Biochemist: What is the target, and where does the binder sit?

Structural biologist: It is a protein annotated as calmodulin, from the fungal group leotiomyceta. The site is a largely helical surface, with a hydrophobic pocket bordered by charged side chains, and a 64-residue minibinder lays two helices against it. All the structures and shifts in binding discussed here are computed, not measured.

Biochemist: The target sequence is: MPYQRKNSAAKQPAKRRSKLAKENDISADEEAEIREAFDLFASQDDEKDGRISRNDVRRCLIALNAPPANNADLQELLEVADPENAGWVPFEHFLPVAALQLNRAKGDEDEERQQEEVDKAYNLFVKGQDRPITIADLKRISKELREDVPDNVLKDMIREATGGSLGGVGKEDFESVMRRAGVFG

The starting binder is: ELEKLRKILSKAFKTTIEEFIFVEAGDKDDSDADDFRRDLIFHLWKGALAFLKEIEEEKKEKKK

How do they meet?

Structural biologist: The binder's first helix runs along the target from Glu144 to Asp156. Its second helix puts Trp45 into the pocket, with Ile41, Leu44, Leu49 and Leu52 against the surrounding surface. Each mutant is built on and compared with the incumbent, the best design so far.

Biochemist: What does Lys14→Arg + Phe20→Tyr + Glu24→Lys + Phe42→Val do to the binder?

Structural biologist: It is superior by the score and becomes the incumbent. On the first helix, Arg14 adds a salt bridge to target Glu147, and Tyr20 keeps the ring's packing while hydrogen bonding to target Asp156. Lys24 trades a hydrogen bond with target Asn152 for a salt bridge to that same aspartate. On the second helix, Val42 still touches target Arg180 and Ala181 but gives up Glu160 and Val177. Complementing the acidic residues plausibly helps, though no single change can be credited.

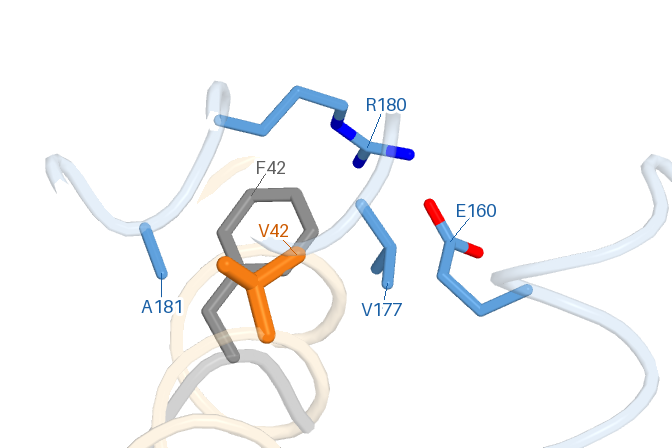
Phe42→Val beside target Glu160, Val177, Arg180 and Ala181, with the old side chain gray, the new one orange and the target's residues blue. Each close-up shows one of several predicted models, with close polar atoms joined by dashes; a bond that most other predictions lack is treated as absent in the text.

Biochemist: How does Ile41→Gly fare?

Structural biologist: It is far inferior by the score. Ile41 lies against target Asp156, Met157 and Glu160, whereas glycine holds no lasting contact. The change probably leaves a gap, and glycine's flexibility may also weaken the second helix.

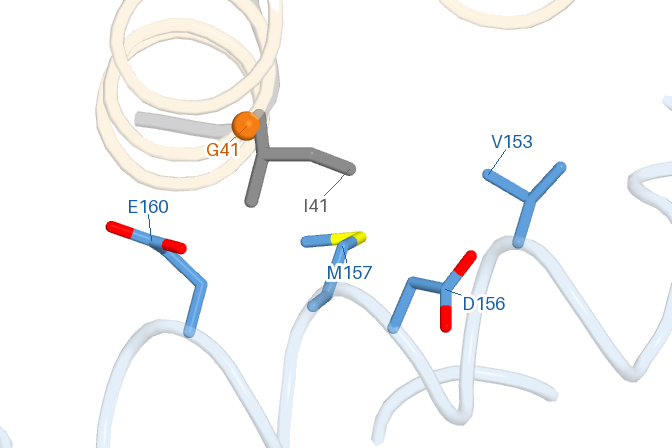
Ile41→Gly near target Asp156, Met157 and Glu160.

Biochemist: And Ile21→Arg + Leu44→Tyr?

Structural biologist: By the score, that mutant is inferior. Binder position 21 loses its packing against target Val153, and the arginine only grazes Pro150. Tyr44 keeps leucine's contact with target Met157 and reaches Val153, while binder Ser10 loses a hydrogen bond to the backbone of target Leu145. A charge or a bulky ring may suit this nonpolar patch poorly, but their effects cannot be separated.

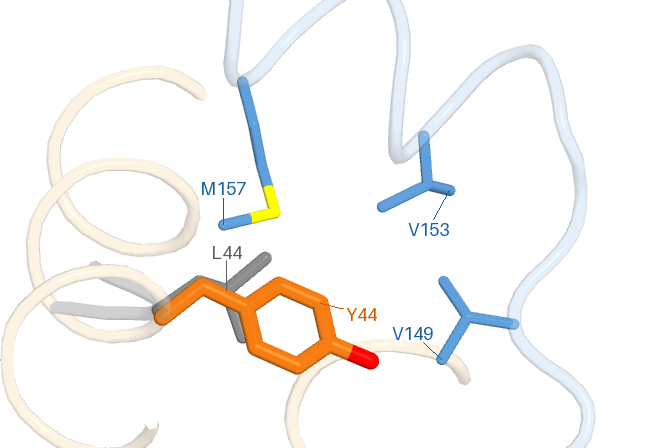
Leu44→Tyr with target Val149, Val153 and Met157.

Biochemist: What about Val42→Asp?

Structural biologist: It is about level with the incumbent, so valine stays. Aspartate retains the contacts with target Arg180 and Ala181 and forms a salt bridge with the arginine. That attraction may only repay the cost of taking water away from the charges.

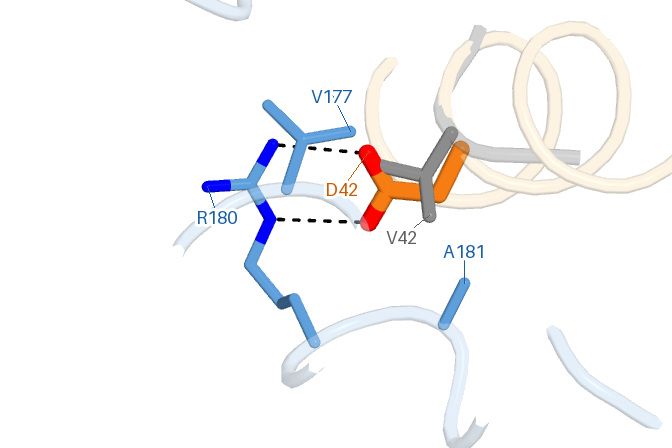
Val42→Asp near target Arg180 and Ala181, with the old binder overlaid on the new pose.

Biochemist: What happens with Ala48→Leu?

Structural biologist: This mutant is superior by the score, and Leu48 is carried forward. From the second helix, alanine touches only target Phe125, while leucine reaches Ile141 too. Binder Phe51 also gains contact with that isoleucine, and binder Arg6 hydrogen bonds to the backbone of target Glu144. The larger nonpolar side chain probably fills spare room.

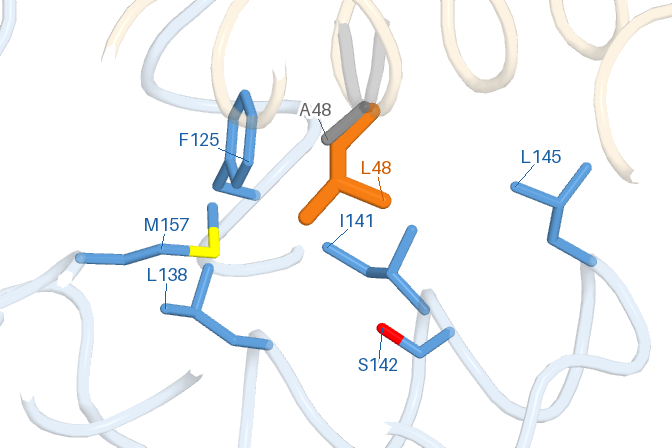
Ala48→Leu among target Phe125, Leu138, Ile141 and Met157.

Biochemist: And Ser10→Asp + Leu48→Met?

Structural biologist: The pair is inferior by the score. Ser10, on the first helix, hydrogen bonds to target Glu147 and the backbone of Leu145. Aspartate loses both bonds and brings a negative charge near the glutamate, and a salt bridge from binder Glu3 to target Arg146 also disappears. Met48 extends its packing to target Leu138 and Met157. I suspect the aspartate, though methionine's flexibility could carry a cost too.

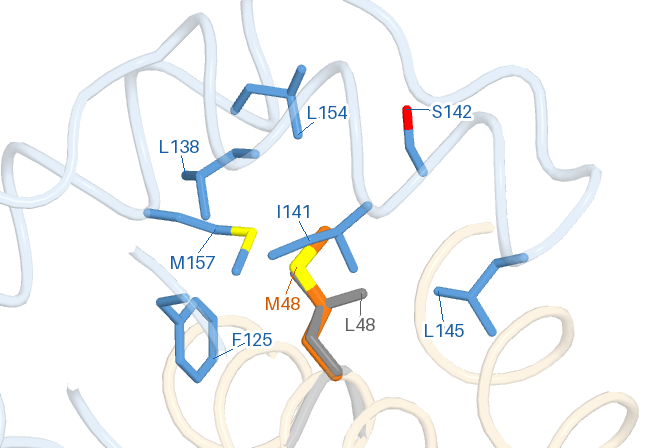
Leu48→Met among target Phe125, Leu138, Ile141 and Met157.

Biochemist: How does Lys7→Ala compare?

Structural biologist: The score is essentially unchanged, and the incumbent stands. Neither side chain at this first-helix position engages the target consistently, which probably explains the indifference.

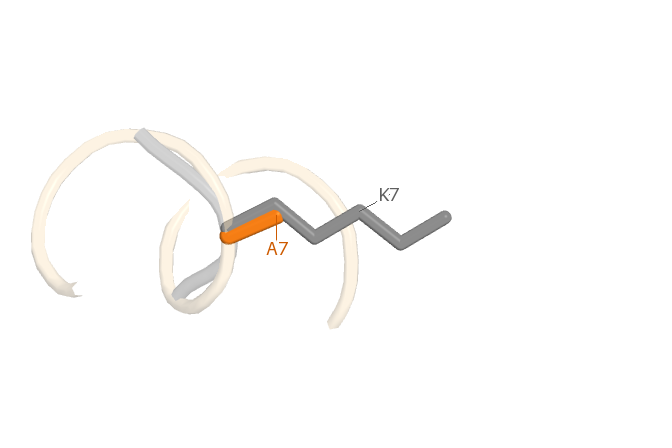
Lys7→Ala, with the old binder overlaid on the new pose and no target residue near enough to draw.

Biochemist: What about Phe51→Ile?

Structural biologist: It roughly ties and is not kept. Phe51, on the second helix, covers target Ile141, Glu144 and Leu145, while isoleucine retains only Leu145. The binder also shifts, losing contacts from its Glu3 and Arg6. The contacts do not explain why this costs so little.

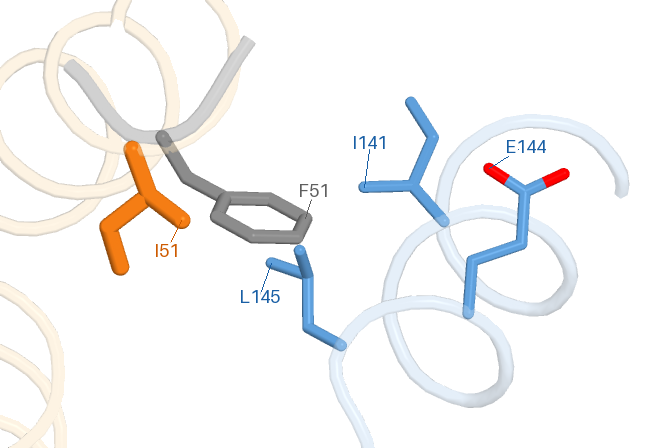
Phe51→Ile beside target Ile141, Glu144 and Leu145.

Biochemist: And Ala12→Ser + Val42→Ile?

Structural biologist: They are comparable to the incumbent by the score, so neither is adopted. Ser12 brushes target Leu40, where alanine has no stable contact. Ile42 meets target Arg180 and Ala181 just as valine and aspartate do, suggesting a tolerant position.

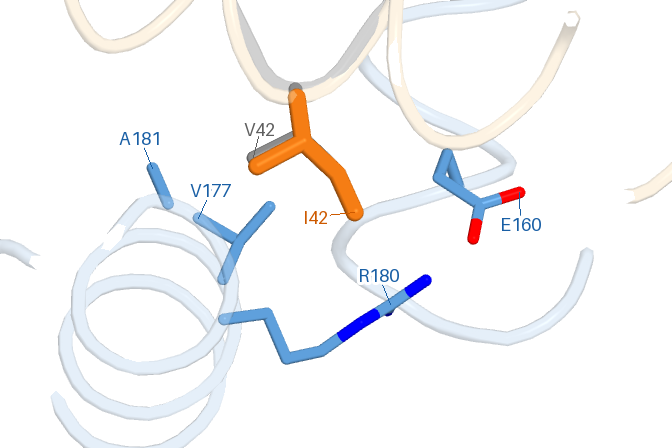
Val42→Ile near target Arg180 and Ala181, with the old binder overlaid on the new pose.

Biochemist: What comes of Trp45→Val + Glu56→Tyr?

Structural biologist: The mutant is inferior by a wide margin. In the incumbent, Trp45 nestles among target residues including Phe125, Leu138, Met157, Phe174 and Met178, and hydrogen bonds to the Met157 backbone. Binder Glu56 rests against target Leu124. The mutant cannot be placed reliably, so its contacts are unknown. Valine can neither fill that pocket nor donate the side-chain hydrogen bond, making it the likely cause, although Tyr56 may contribute.

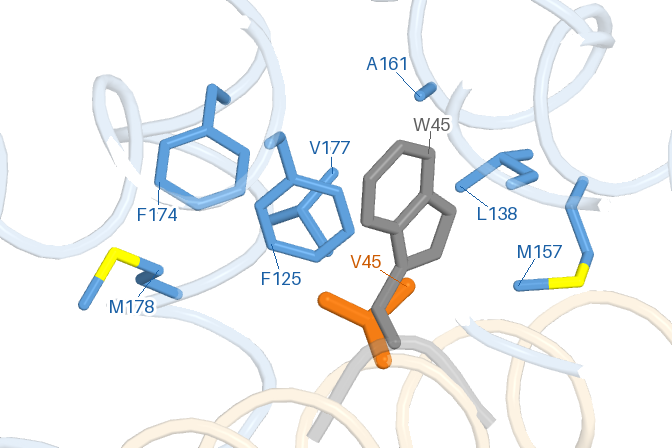
Trp45→Val with target Phe125, Leu138, Met157, Phe174 and Met178.

Biochemist: How about Tyr20→Val + Lys53→Glu?

Structural biologist: The score hardly moves, and the incumbent remains. Val20 keeps target Val153 but loses the packing and hydrogen bond with Asp156. Either residue at binder position 53 only skims target Leu124. New salt bridges, from binder Arg37 to target Asp156 and binder Arg38 to target Glu160, may compensate.

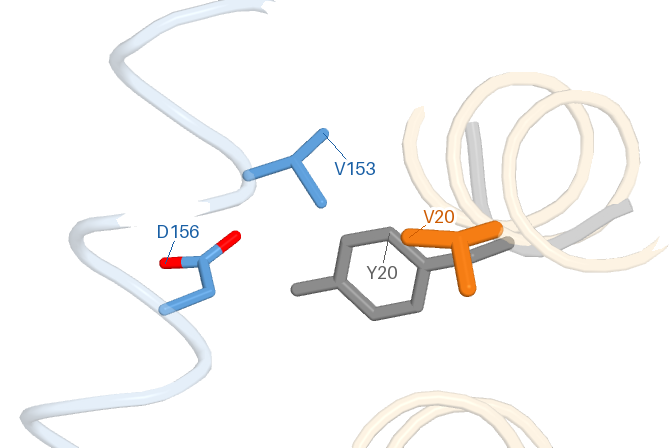
Tyr20→Val beside target Val153 and Asp156.

Biochemist: And Ile21→Leu?

Structural biologist: It comes out about even, so isoleucine stays. Both side chains lean on target Val153, and this contact seems insensitive to where the side chain branches.

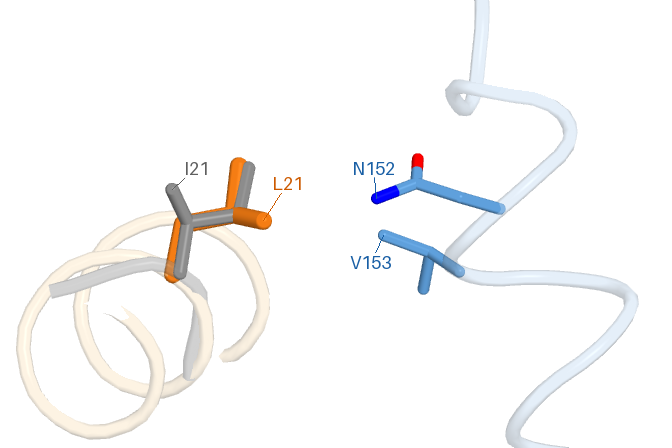
Ile21→Leu near target Asn152 and Val153, with the old binder overlaid on the new pose.

Biochemist: What does Ile17→Leu + Asp35→Arg do?

Structural biologist: By the score it is superior, and both changes enter the incumbent. Leu17, on the first helix, keeps target Val149 and adds Val153, while binder Ile21 loses its packing there. Position 35, on the binder's second helix, has no persistent target contact before or after. Leucine may fit the valines better, but arginine could act through overall charge or helix stability, so the credit is unresolved.

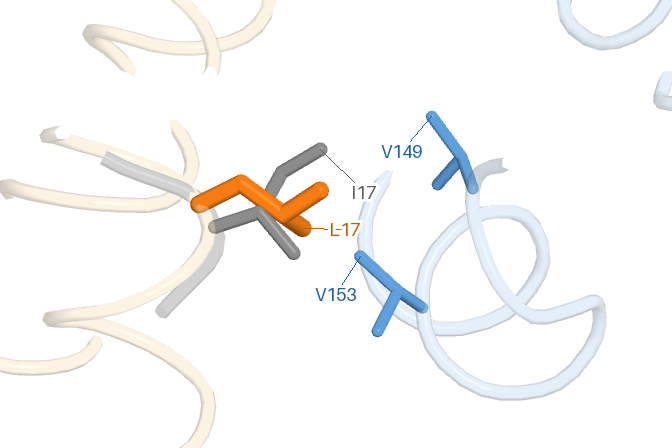
Ile17→Leu beside target Val149 and Val153, with the old binder overlaid on the new pose.

Biochemist: How does Ile8→Thr + Leu44→Ile fare?

Structural biologist: It is inferior by the score. Binder Ile8 contacts the target's Leu40 and Gln44, and the smaller, more polar threonine lets go of both. Binder Ile44 still touches target Met157, as leucine does. The lost first-helix packing is a plausible cause, although isoleucine's branching near the backbone may also suit the second helix less well.

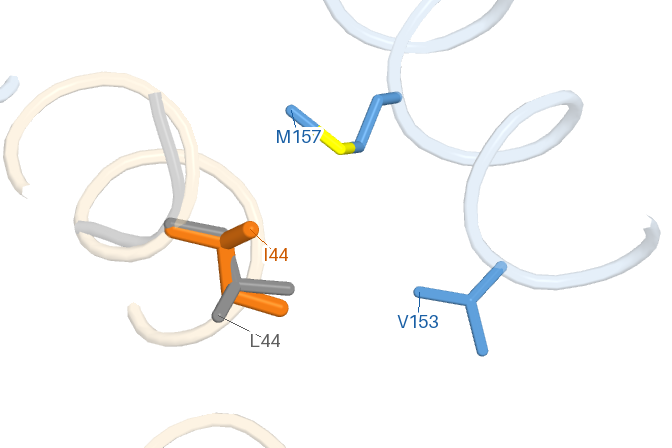
Binder Leu44→Ile with target Val153 and Met157.

Biochemist: What about Lys4→Tyr + Arg6→Tyr + Thr16→Tyr + Glu61→Gln?

Structural biologist: That combination is inferior by the score. Tyr6 preserves the packing against target Leu145 and Arg146, but hydrogen bonds to Arg146 instead of the Glu144 backbone. Tyr4 loses lysine's faint contact with target Gln44, binder position 16 stays unengaged, and Gln61 gives up a salt bridge to target Arg59. Removing the like-charge pairing of binder Arg6 and target Arg146 apparently does not offset the combined costs.

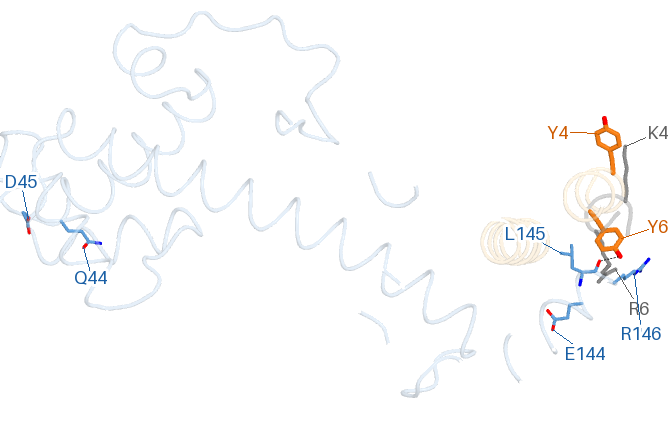
Arg6→Tyr and Lys4→Tyr with target Gln44, Glu144, Leu145 and Arg146.

Biochemist: And Ile21→Met?

Structural biologist: It is on a par with the incumbent and is not kept. Ile21 now only grazes target Pro150 and Val153, whereas methionine settles against both. Extra packing here seems to offer little.

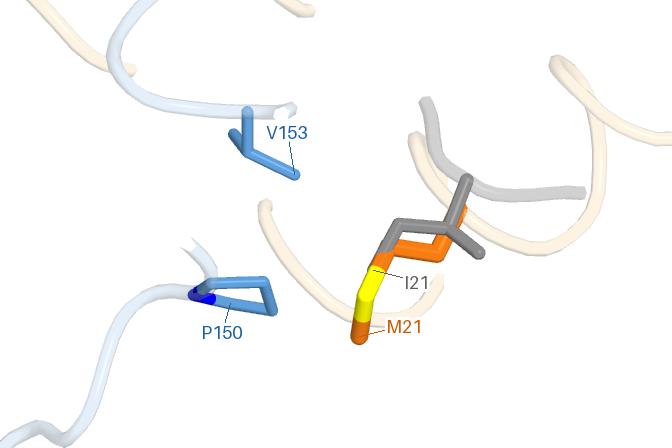
Ile21→Met beside target Pro150 and Val153.

Biochemist: What happens with Phe36→Arg + Glu57→Lys?

Structural biologist: The score is much the same, so neither is retained. Binder position 36 has no regular partner on the target either way. Lys57 loses glutamate's salt bridge to target Arg58 and its contact with Ile62, which suggests these are dispensable, unless Arg36 compensates indirectly.

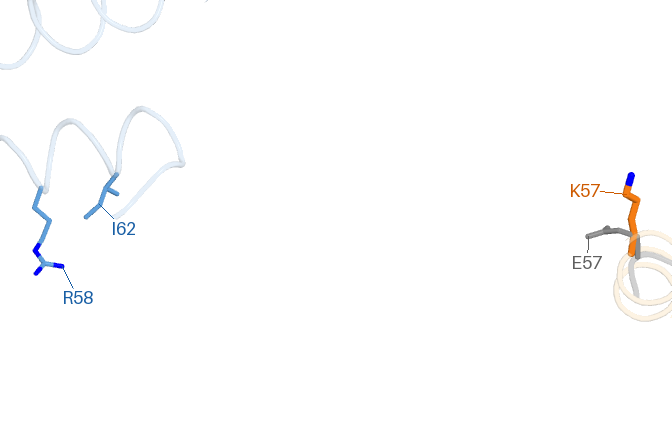
Glu57→Lys near target Arg58 and Ile62.

Biochemist: Which design is best overall?

Structural biologist: The incumbent carrying Lys14→Arg + Ile17→Leu + Phe20→Tyr + Glu24→Lys + Asp35→Arg + Phe42→Val + Ala48→Leu. It is far superior to the start by the score, and its interface is predicted with confidence.

Its sequence is: ELEKLRKILSKAFRTTLEEYIFVKAGDKDDSDADRFRRDLIVHLWKGLLAFLKEIEEEKKEKKK

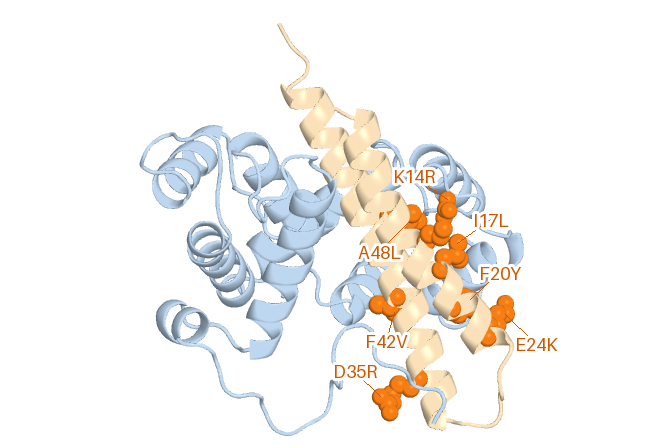
The whole final complex, with the target pale blue, the binder pale orange and side chains that differ from the start as orange spheres.

Biochemist: So what does this target want from a binder?

Structural biologist: The predictions favor a hydrophobic face on the binder's second helix, with Trp45 in the pocket, Ile41 beside it, and leucines at 44, 48, 49 and 52. Single changes support Ile41 and Leu48. The case for Trp45 and Leu44 comes from combined changes, and that for Leu49 and Leu52 from contacts alone.

On the first helix, they favor nonpolar Ile8 and Leu17, a small hydrogen-bond donor at 10, and positive residues at 14 and 24 facing target Glu147 and Asp156, all inferred from grouped changes. Binder positions 7, 20, 42 and 51 allow some variation, and 21 accepts other nonpolar chains.

Biochemist: And what should be avoided?

Structural biologist: The predictions argue against shrinking binder residues 41 or 45 and, less certainly, against an acid at 10, arginine at 21, threonine at 8 or a reshaped side chain at 44. An added salt bridge or contact at the rim does not necessarily improve predicted binding, so the better prospect is to keep the pocket filled and pack the hydrophobic surface beside it.